A nanobody against a DUF5659 domain-containing protein

The surface covered by the nanobody ran along a target helix bearing exposed hydrophobic side chains, across the neighbouring strands and loops, and onto a helix carrying an acidic residue. The target was a DUF5659 domain-containing protein from Candidatus Roizmanbacteria, possibly a single domain of it. All structures and changes in binding described here were predicted by computation, and none was observed in an experiment.

Target sequence: MENTYRTKDLASAAMLIVKGHPMLQMEREAEICFFIFSSEQECERLSDQFFFGEVLVNARDYYEAMNRLKNKIFSYISYGKSHENTHIKQ

Starting nanobody: QVQLVESGGGLVQPGGSLRLSCAASGFTLSDYWMGWFRQDPGKEREFVAALPPGGGGPAYADSVKGRFTISRDNAKNTLYLQMNNPKPEDTAVYYCARIDFKVGRDSDPYKAYWGQGTQVTVSS

Predicted starting complex, target first:
Amino acid sequence: MENTYRTKDLASAAMLIVKGHPMLQMEREAEICFFIFSSEQECERLSDQFFFGEVLVNARDYYEAMNRLKNKIFSYISYGKSHENTHIKQ
Amino acid sequence: QVQLVESGGGLVQPGGSLRLSCAASGFTLSDYWMGWFRQDPGKEREFVAALPPGGGGPAYADSVKGRFTISRDNAKNTLYLQMNNPKPEDTAVYYCARIDFKVGRDSDPYKAYWGQGTQVTVSS
Repeated sequence: MENTYRTKDLASAAMLIVKGHPMLQMEREAEICFFIFSSEQECERLSDQFFFGEVLVNARDYYEAMNRLKNKIFSYISYGKSHENTHIKQ
Repeated sequence: QVQLVESGGGLVQPGGSLRLSCAASGFTLSDYWMGWFRQDPGKEREFVAALPPGGGGPAYADSVKGRFTISRDNAKNTLYLQMNNPKPEDTAVYYCARIDFKVGRDSDPYKAYWGQGTQVTVSS
């Protein structure tokens, strides 16, 4: 079983994609979207470097990855069960 | 105060057309990611269309591509969904949403603001 790296940080996820780490899947826990990557140790190291401002990426590639991720999140919003029968506060 | 008010729903014949509107107040609509979603009773909300801020191009669910068009009118601060050639499976309550994307290790990736919805019924 391959070890995975999990993050809810959209900026880190976009950076990892640009650095050649494809996202394996998205998971939703409650109403929080998590981005799942392989190569746990490498992705964690890159994410830490990114937090400290030590990662360089092509600006156009990062913009495109960000927009692609934002579009994917829309699909996960539709999976939410935040709206049941809505006569809660009449 | 962020407010989203949908209108324009109603009964439409298959193959006809209908335009939904979402009047936004409390913010400049073109500065935010906006979307249309739809929901049948007892089911989860389903993505329909998204429009990024600025001049970015829209995105659509596969089930509506080529039939629905999302757009906005900045002067009226209003989002639109043009529904052409609707089908009975398009029957739903349609919701307008503003999605605030967030970054940072301690932040959830988004927060959603919803309107109250407008019913669209496509007769068979």

Numbering ran sequentially along each chain, without an antibody numbering scheme. At the start, the binder's Trp33, Phe37, Phe47, Ala50, Ile99 and Phe101 gathered around target Phe74, while CDR3 reached across to target Lys8, Asp9 and Asp48. Every mutation was in the binder, and each mutant was built on and compared with the best design so far, the incumbent.

The mutation p.Ile99Val shortened a CDR3 residue that lay against target Phe74 and Ile77. The mutant ranked higher and became the incumbent. Valine kept both contacts, so they did not explain the gain, though a smaller branched side chain may have fitted this crowded patch more easily.

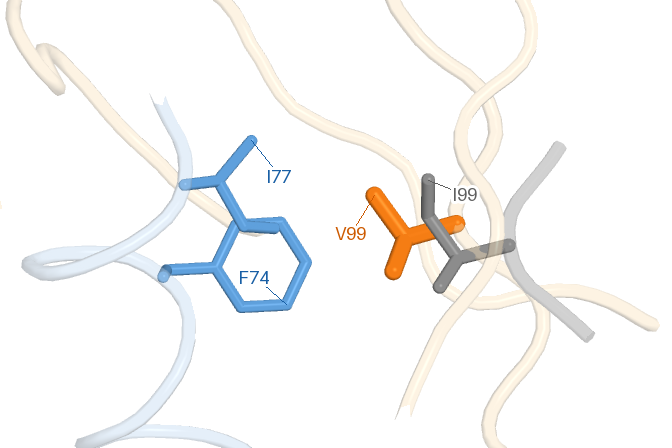
The site of p.Ile99Val with target Phe74 and Ile77, showing the old side chain in gray, the new one in orange and target residues in blue. Dashes in these pictures mark polar contacts in a single prediction; the discussion ignores those that don't recur across predictions.

In p.Ala50Pro/p.Pro109Gln, the CDR2 alanine had touched target Phe74, and the CDR3 proline had rested on target Cys33 and Phe35. Predicted binding was stronger, and both mutations were carried forward. Pro50 stayed against Phe74. Gln109 hydrogen-bonded to the backbone of target Lys8 and Cys33 and lay against Ile32, Cys33 and Ile73. Binder Ser107 and Tyr110 gained hydrogen bonds to target Lys8 and Glu31, respectively, while the salt bridges from binder Glu44 to target Arg28 and binder Asp108 to target Lys8 disappeared. An amide able to pair with exposed backbone was a plausible source of the gain, although neither mutation was tested alone.

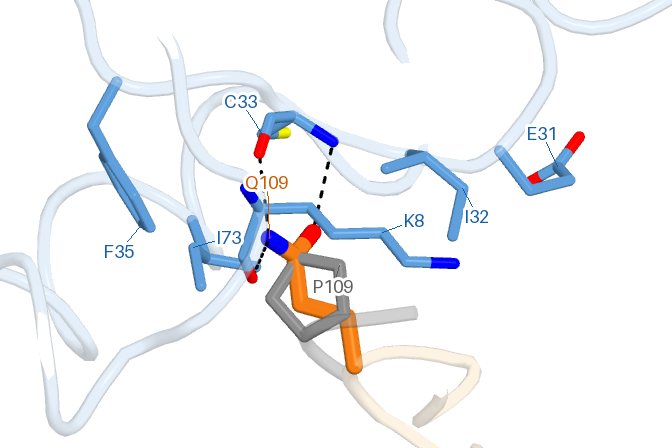
The site of p.Pro109Gln with target Lys8, Glu31, Ile32, Cys33, Phe35 and Ile73.

Next, p.Pro50Tyr/p.Ala112Leu replaced the proline beside target Phe74 and a CDR3 alanine with no steady target contact. This mutant came out behind in the prediction. Tyr50 kept Phe74 and hydrogen-bonded to target Asn71, Leu112 reached target Ile77, and the Glu44 salt bridge returned. However, binder Trp114 lost Ile77 and Tyr110 lost a hydrogen bond to target Glu31. The larger side chains may have displaced their neighbours.

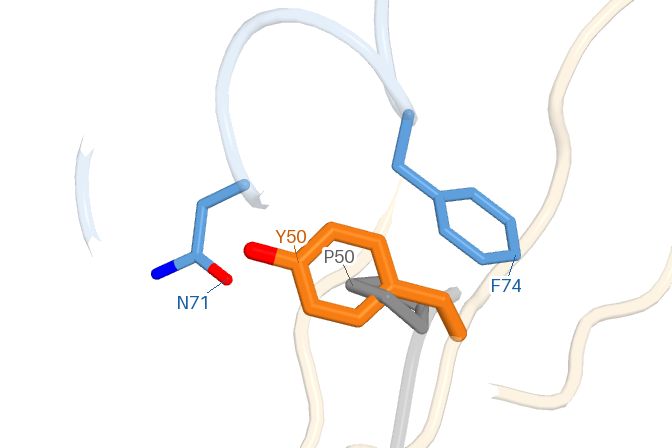
The site of p.Pro50Tyr with target Asn71 and Phe74.

The pair p.Ser107Gln/p.Gln109Leu altered the serine whose backbone bonded to target Lys8 and the glutamine bonded to the backbone of Lys8 and Cys33. The modelled interface deteriorated sharply. The binder shifted, Gln107 only grazed Lys8, and Tyr110 lost its hydrogen bonds to target Glu31. Leu109 touched target Cys33, Phe35 and Ile73, but its side chain could not hydrogen-bond, suggesting that hydrophobic contact was a poor substitute for this polar network.

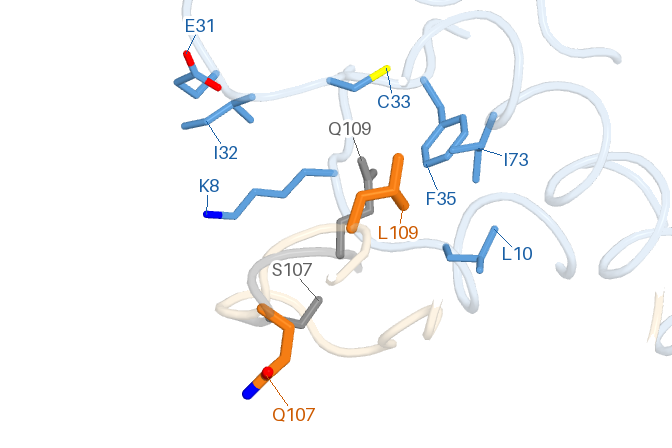
The sites of p.Ser107Gln/p.Gln109Leu with target Lys8, Glu31, Cys33, Phe35 and Ile73.

With p.Trp33Met/p.Asp106Gln, the changes fell on a CDR1 tryptophan spanning target Asn67, Lys70, Asn71 and Phe74, and a CDR3 aspartate that scarcely met target Lys8. The mutant ranked far lower. Met33 kept the other contacts but lost Asn67, and Gln106 gained a backbone hydrogen bond to Lys8. Binder Tyr110 lost its bond to the backbone of target Glu31. A flexible methionine probably covered the helix less well than a broad, rigid ring.

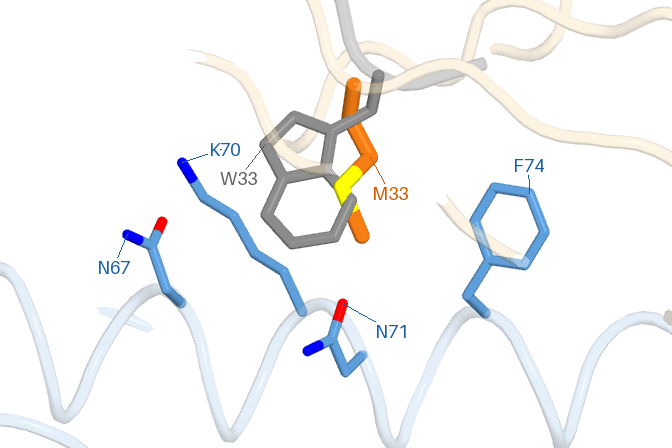
The site of p.Trp33Met with target Asn67, Lys70, Asn71 and Phe74.

In p.Gly104Glu/p.Asp106Asn, the CDR3 glycine had made a backbone hydrogen bond to target Asp9, and the aspartate had brushed Lys8. The pair was expected to reduce affinity. Glu104 lost the bond to Asp9, Asn106 formed one through its own backbone, and binder Val103 left target Ala11. A side chain at 104, especially an acid beside Asp9, may have pushed the loop out of place.

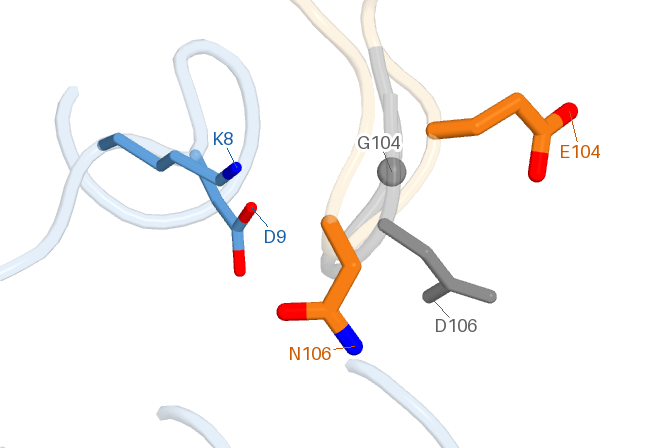
The sites of p.Gly104Glu/p.Asp106Asn with target Lys8 and Asp9.

The mutant p.Arg105Tyr/p.Ser107Asn replaced a CDR3 arginine that formed a salt bridge with target Asp48, bonded to the backbone of Ser47 and leaned on Phe51, along with the serine bonded to target Lys8. Predicted binding was much weaker. Tyr105 found no steady partner and Asn107 only skimmed target Lys8 and Ile32. The loop appeared to have lost its anchorage at both sites.

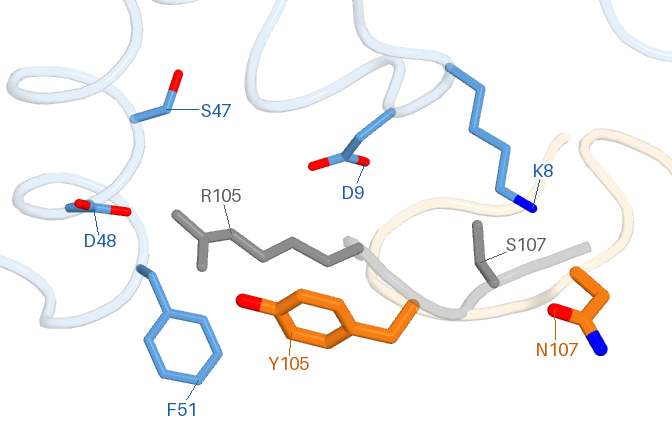
The sites of p.Arg105Tyr/p.Ser107Asn with target Lys8, Ser47, Asp48 and Phe51.

The mutations p.Lys102Glu/p.Gln109Pro reversed a CDR3 charge at the fringe of target Leu10 and restored proline in place of the glutamine bonded to target Lys8 and Cys33. The mutant ranked lower. Glu102 remained peripheral, and Pro109 returned to target Cys33 and Phe35 without hydrogen bonds. The bonds that binder Ser107 and Tyr110 had gained when Gln109 arrived also vanished. This supported the idea that glutamine organised the loop, though the charge reversal could have contributed.

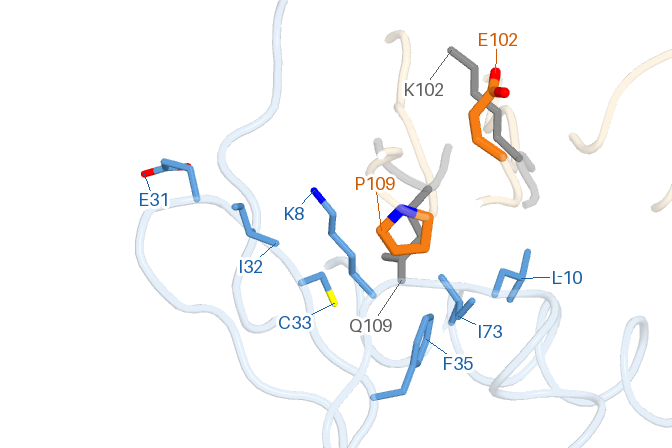
The sites of p.Lys102Glu/p.Gln109Pro with target Lys8, Leu10, Glu31, Cys33 and Phe35.

In p.Trp33Asp/p.Gly104Tyr, the tryptophan covering the target helix around Lys70 and the glycine bonded to target Asp9 were both exchanged. The result came out far behind in the prediction. The binder moved, with Asp33 forming a salt bridge to target Lys70 and Tyr104 meeting target Asp9, Ala11 and Phe50. Binder Val103 and Arg105 made new backbone hydrogen bonds, but Arg105 lost target Ser47 and Asp48. The new contacts apparently could not repay the loss of the tryptophan's surface and the arginine's grip.

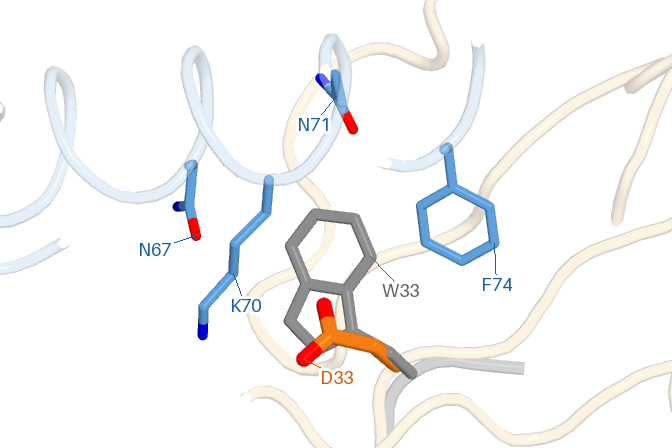
The site of p.Trp33Asp with target Asn67, Lys70, Asn71 and Phe74.

The single mutation p.Gly35Leu added a side chain at a CDR1 position that had hardly touched target Phe74. The modelled interface deteriorated. Leu35 reached Phe74, but binder Phe37 lost its contact with that ring. The space above the glycine was probably needed to seat it.

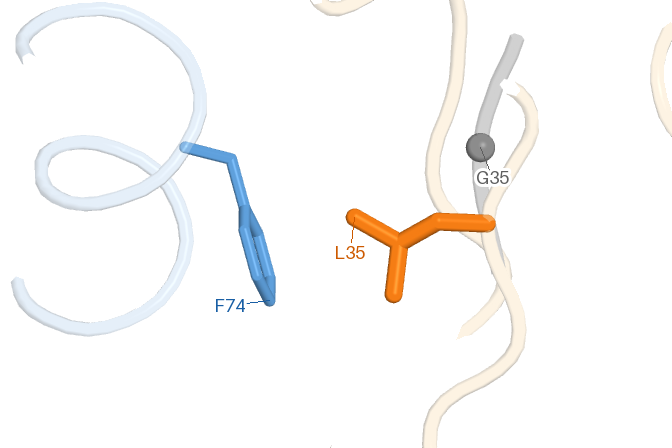
The site of p.Gly35Leu with target Phe74.

The CDR3 pair p.Val103Tyr/p.Asp108Met changed a valine resting on target Ala11 and an aspartate at the edge of target Ile32. Predicted binding was weaker. Tyr103 lay instead against target Leu10, Met66 and Lys70, hydrogen-bonding to the lysine, while Met108 had no lasting contact. Binder Tyr110 lost its bond to the backbone of target Glu31. Accommodating the ring may have disturbed the loop, or an unburied methionine may have been costly.

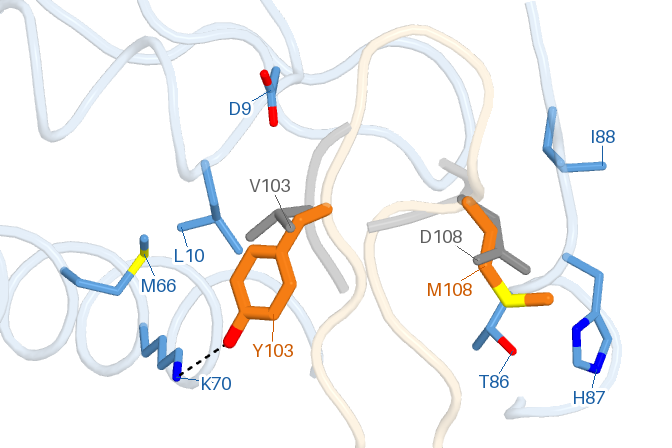
The sites of p.Val103Tyr/p.Asp108Met with target Leu10, Met66 and Lys70.

On its own, p.Gly104Ser put a small polar side chain on the residue whose backbone bonded to target Asp9. It was expected to reduce affinity. Serine kept that bond, yet binder Tyr110 lost its bond to the backbone of target Glu31. The local contacts did not explain the decline, but the loop may have needed a backbone conformation that glycine adopts most easily.

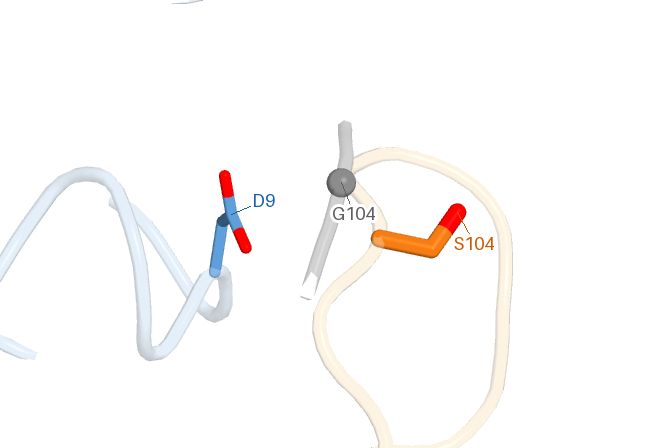
The site of p.Gly104Ser with target Asp9.

In p.Val103Asn/p.Gly104Ala, the old residues had contacted target Ala11 and Asp9, respectively. The mutant ranked much lower. Both replacements merely brushed Asp9, leaving neither the hydrophobic contact nor the hydrogen bond. A polar residue facing Ala11 and a stiffer backbone next to it probably loosened this part of CDR3.

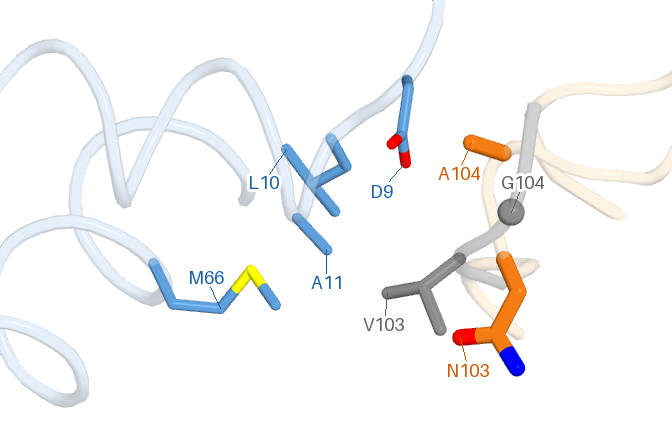
The sites of p.Val103Asn/p.Gly104Ala with target Asp9, Leu10 and Ala11.

The mutant p.Gly104Asp/p.Arg105Lys changed the glycine at target Asp9 and the arginine at target Ser47, Asp48 and Phe51. The modelled interface deteriorated greatly. Asp104 had no steady contact, Lys105 kept only Phe51, and binder Val103 lost target Ala11. Positive charge alone did not preserve the salt bridge, perhaps because lysine lacked arginine's reach and hydrogen-bonding geometry, or because the aspartate had displaced it.

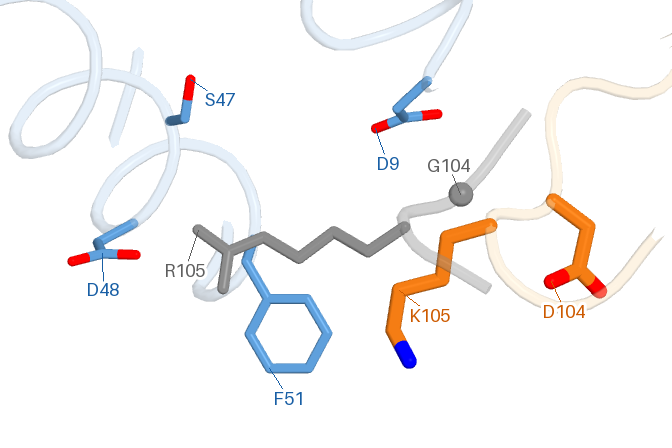
The sites of p.Gly104Asp/p.Arg105Lys with target Asp9, Ser47, Asp48 and Phe51.

In p.Gly104Asp/p.Asp108Gly, the glycine bonded to target Asp9 traded identities with the aspartate lightly touching target Ile32. Predicted binding was far weaker. Asp104 again found no stable partner, Gly108 remained marginal, and binder Gln109 lost target Ile73. With Arg105 retained this time, suspicion fell on the acid near Asp9, although extra flexibility at 108 could also have hurt.

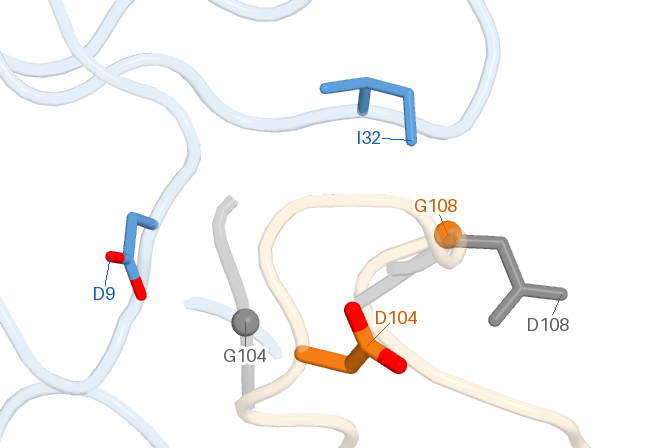
The sites of p.Gly104Asp/p.Asp108Gly with target Asp9 and Ile32.

Taken alone, p.Arg105Tyr removed the arginine that engaged target Ser47, Asp48 and Phe51. It came out behind in the prediction. Tyrosine kept Phe51 but neither polar interaction, and binder Gln109 and Tyr110 lost contacts with target Ile73 and Glu31. The arginine's polar bonds therefore seemed to matter. The decline was smaller than with p.Ser107Asn alongside, implying that the serine mutation had carried its own cost.

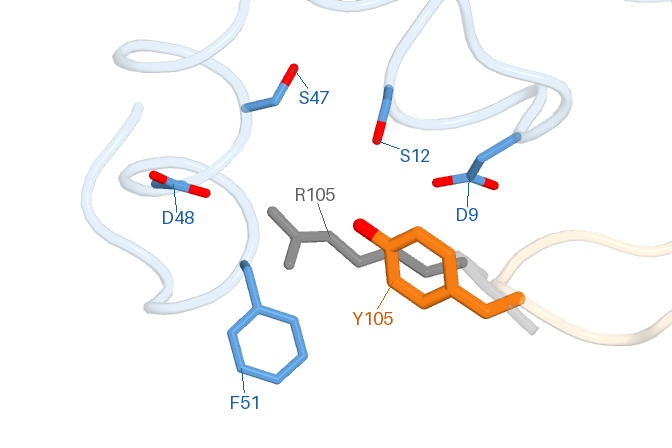
The site of p.Arg105Tyr with target Ser47, Asp48 and Phe51.

The CDR3 pair p.Phe101Tyr/p.Ala112Val changed a ring lying among target Leu10, Lys70, Ile73 and Phe74, and the alanine with no steady contact. The modelled interface improved, and this mutant became the incumbent. Tyr101 gave up Leu10 and Phe74, kept Lys70 and Ile73, and hydrogen-bonded to the backbone of Lys70. Val112 reached target Ile77 without dislodging binder Trp114, which had lost that contact in the Leu112 mutant. Binder Tyr110 exchanged a hydrogen bond to target Glu31 for packing. The added hydroxyl, the modest hydrophobic extension or both could have accounted for the gain.

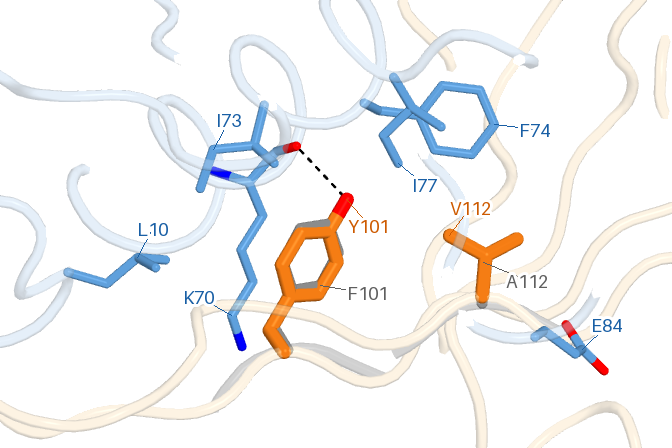
The sites of p.Phe101Tyr/p.Ala112Val with target Leu10, Lys70, Ile73, Phe74 and Ile77.

The mutation p.Ala59Tyr enlarged a CDR2 residue at the margin of target Asn71. Predicted binding was essentially unchanged, and the incumbent stayed. Tyrosine also only brushed Asn71, so the extra bulk apparently found little to engage.

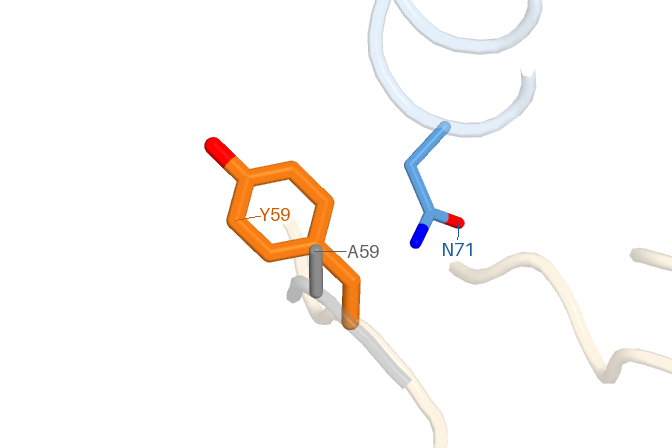
The site of p.Ala59Tyr with target Asn71.

The best design overall was p.Ala50Pro/p.Ile99Val/p.Phe101Tyr/p.Pro109Gln/p.Ala112Val. It ranked far higher than the starting nanobody, and its interface was predicted with confidence.

Final nanobody: QVQLVESGGGLVQPGGSLRLSCAASGFTLSDYWMGWFRQDPGKEREFVAPLPPGGGGPAYADSVKGRFTISRDNAKNTLYLQMNNPKPEDTAVYYCARVDYKVGRDSDQYKVYWGQGTQVTVSS

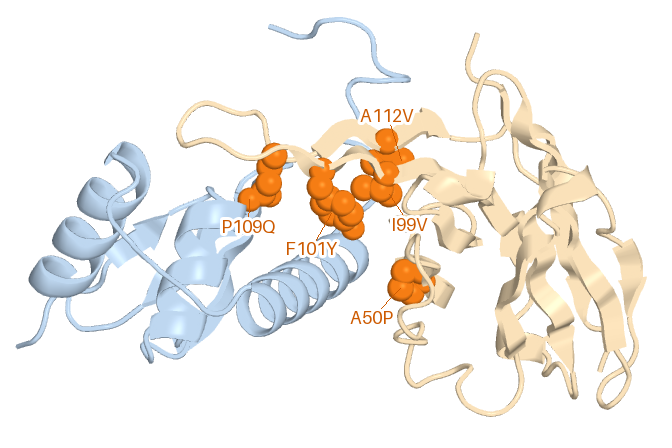
The whole final complex, with the target in pale blue, the binder in pale orange and side chains that differ from the start as orange spheres.

Against this target, the predictions favored a close hydrophobic fit around its Phe74 and Ile77, provided by binder Phe37, Phe47 and Trp114 with compact residues at 50, 99 and 112 and glycine at 35. Along the same helix, they favored a broad tryptophan at binder position 33 and a tyrosine at 101 able to bond to the backbone of target Lys70. The polar part of the site was best served by Gln109 pairing with the backbone of target Lys8 and Cys33, supported by Ser107 and Tyr110, and by Arg105 at target Asp48. Binder Val103 suited target Ala11, and glycine was preferred at 104, beside target Asp9. Several of these preferences rested on paired mutations and remained inferences. The predictions argued against any of the side chains tried at 104, against extra bulk around target Phe74, and against giving up the hydrogen bonds of Arg105 or Gln109 for hydrophobic contact.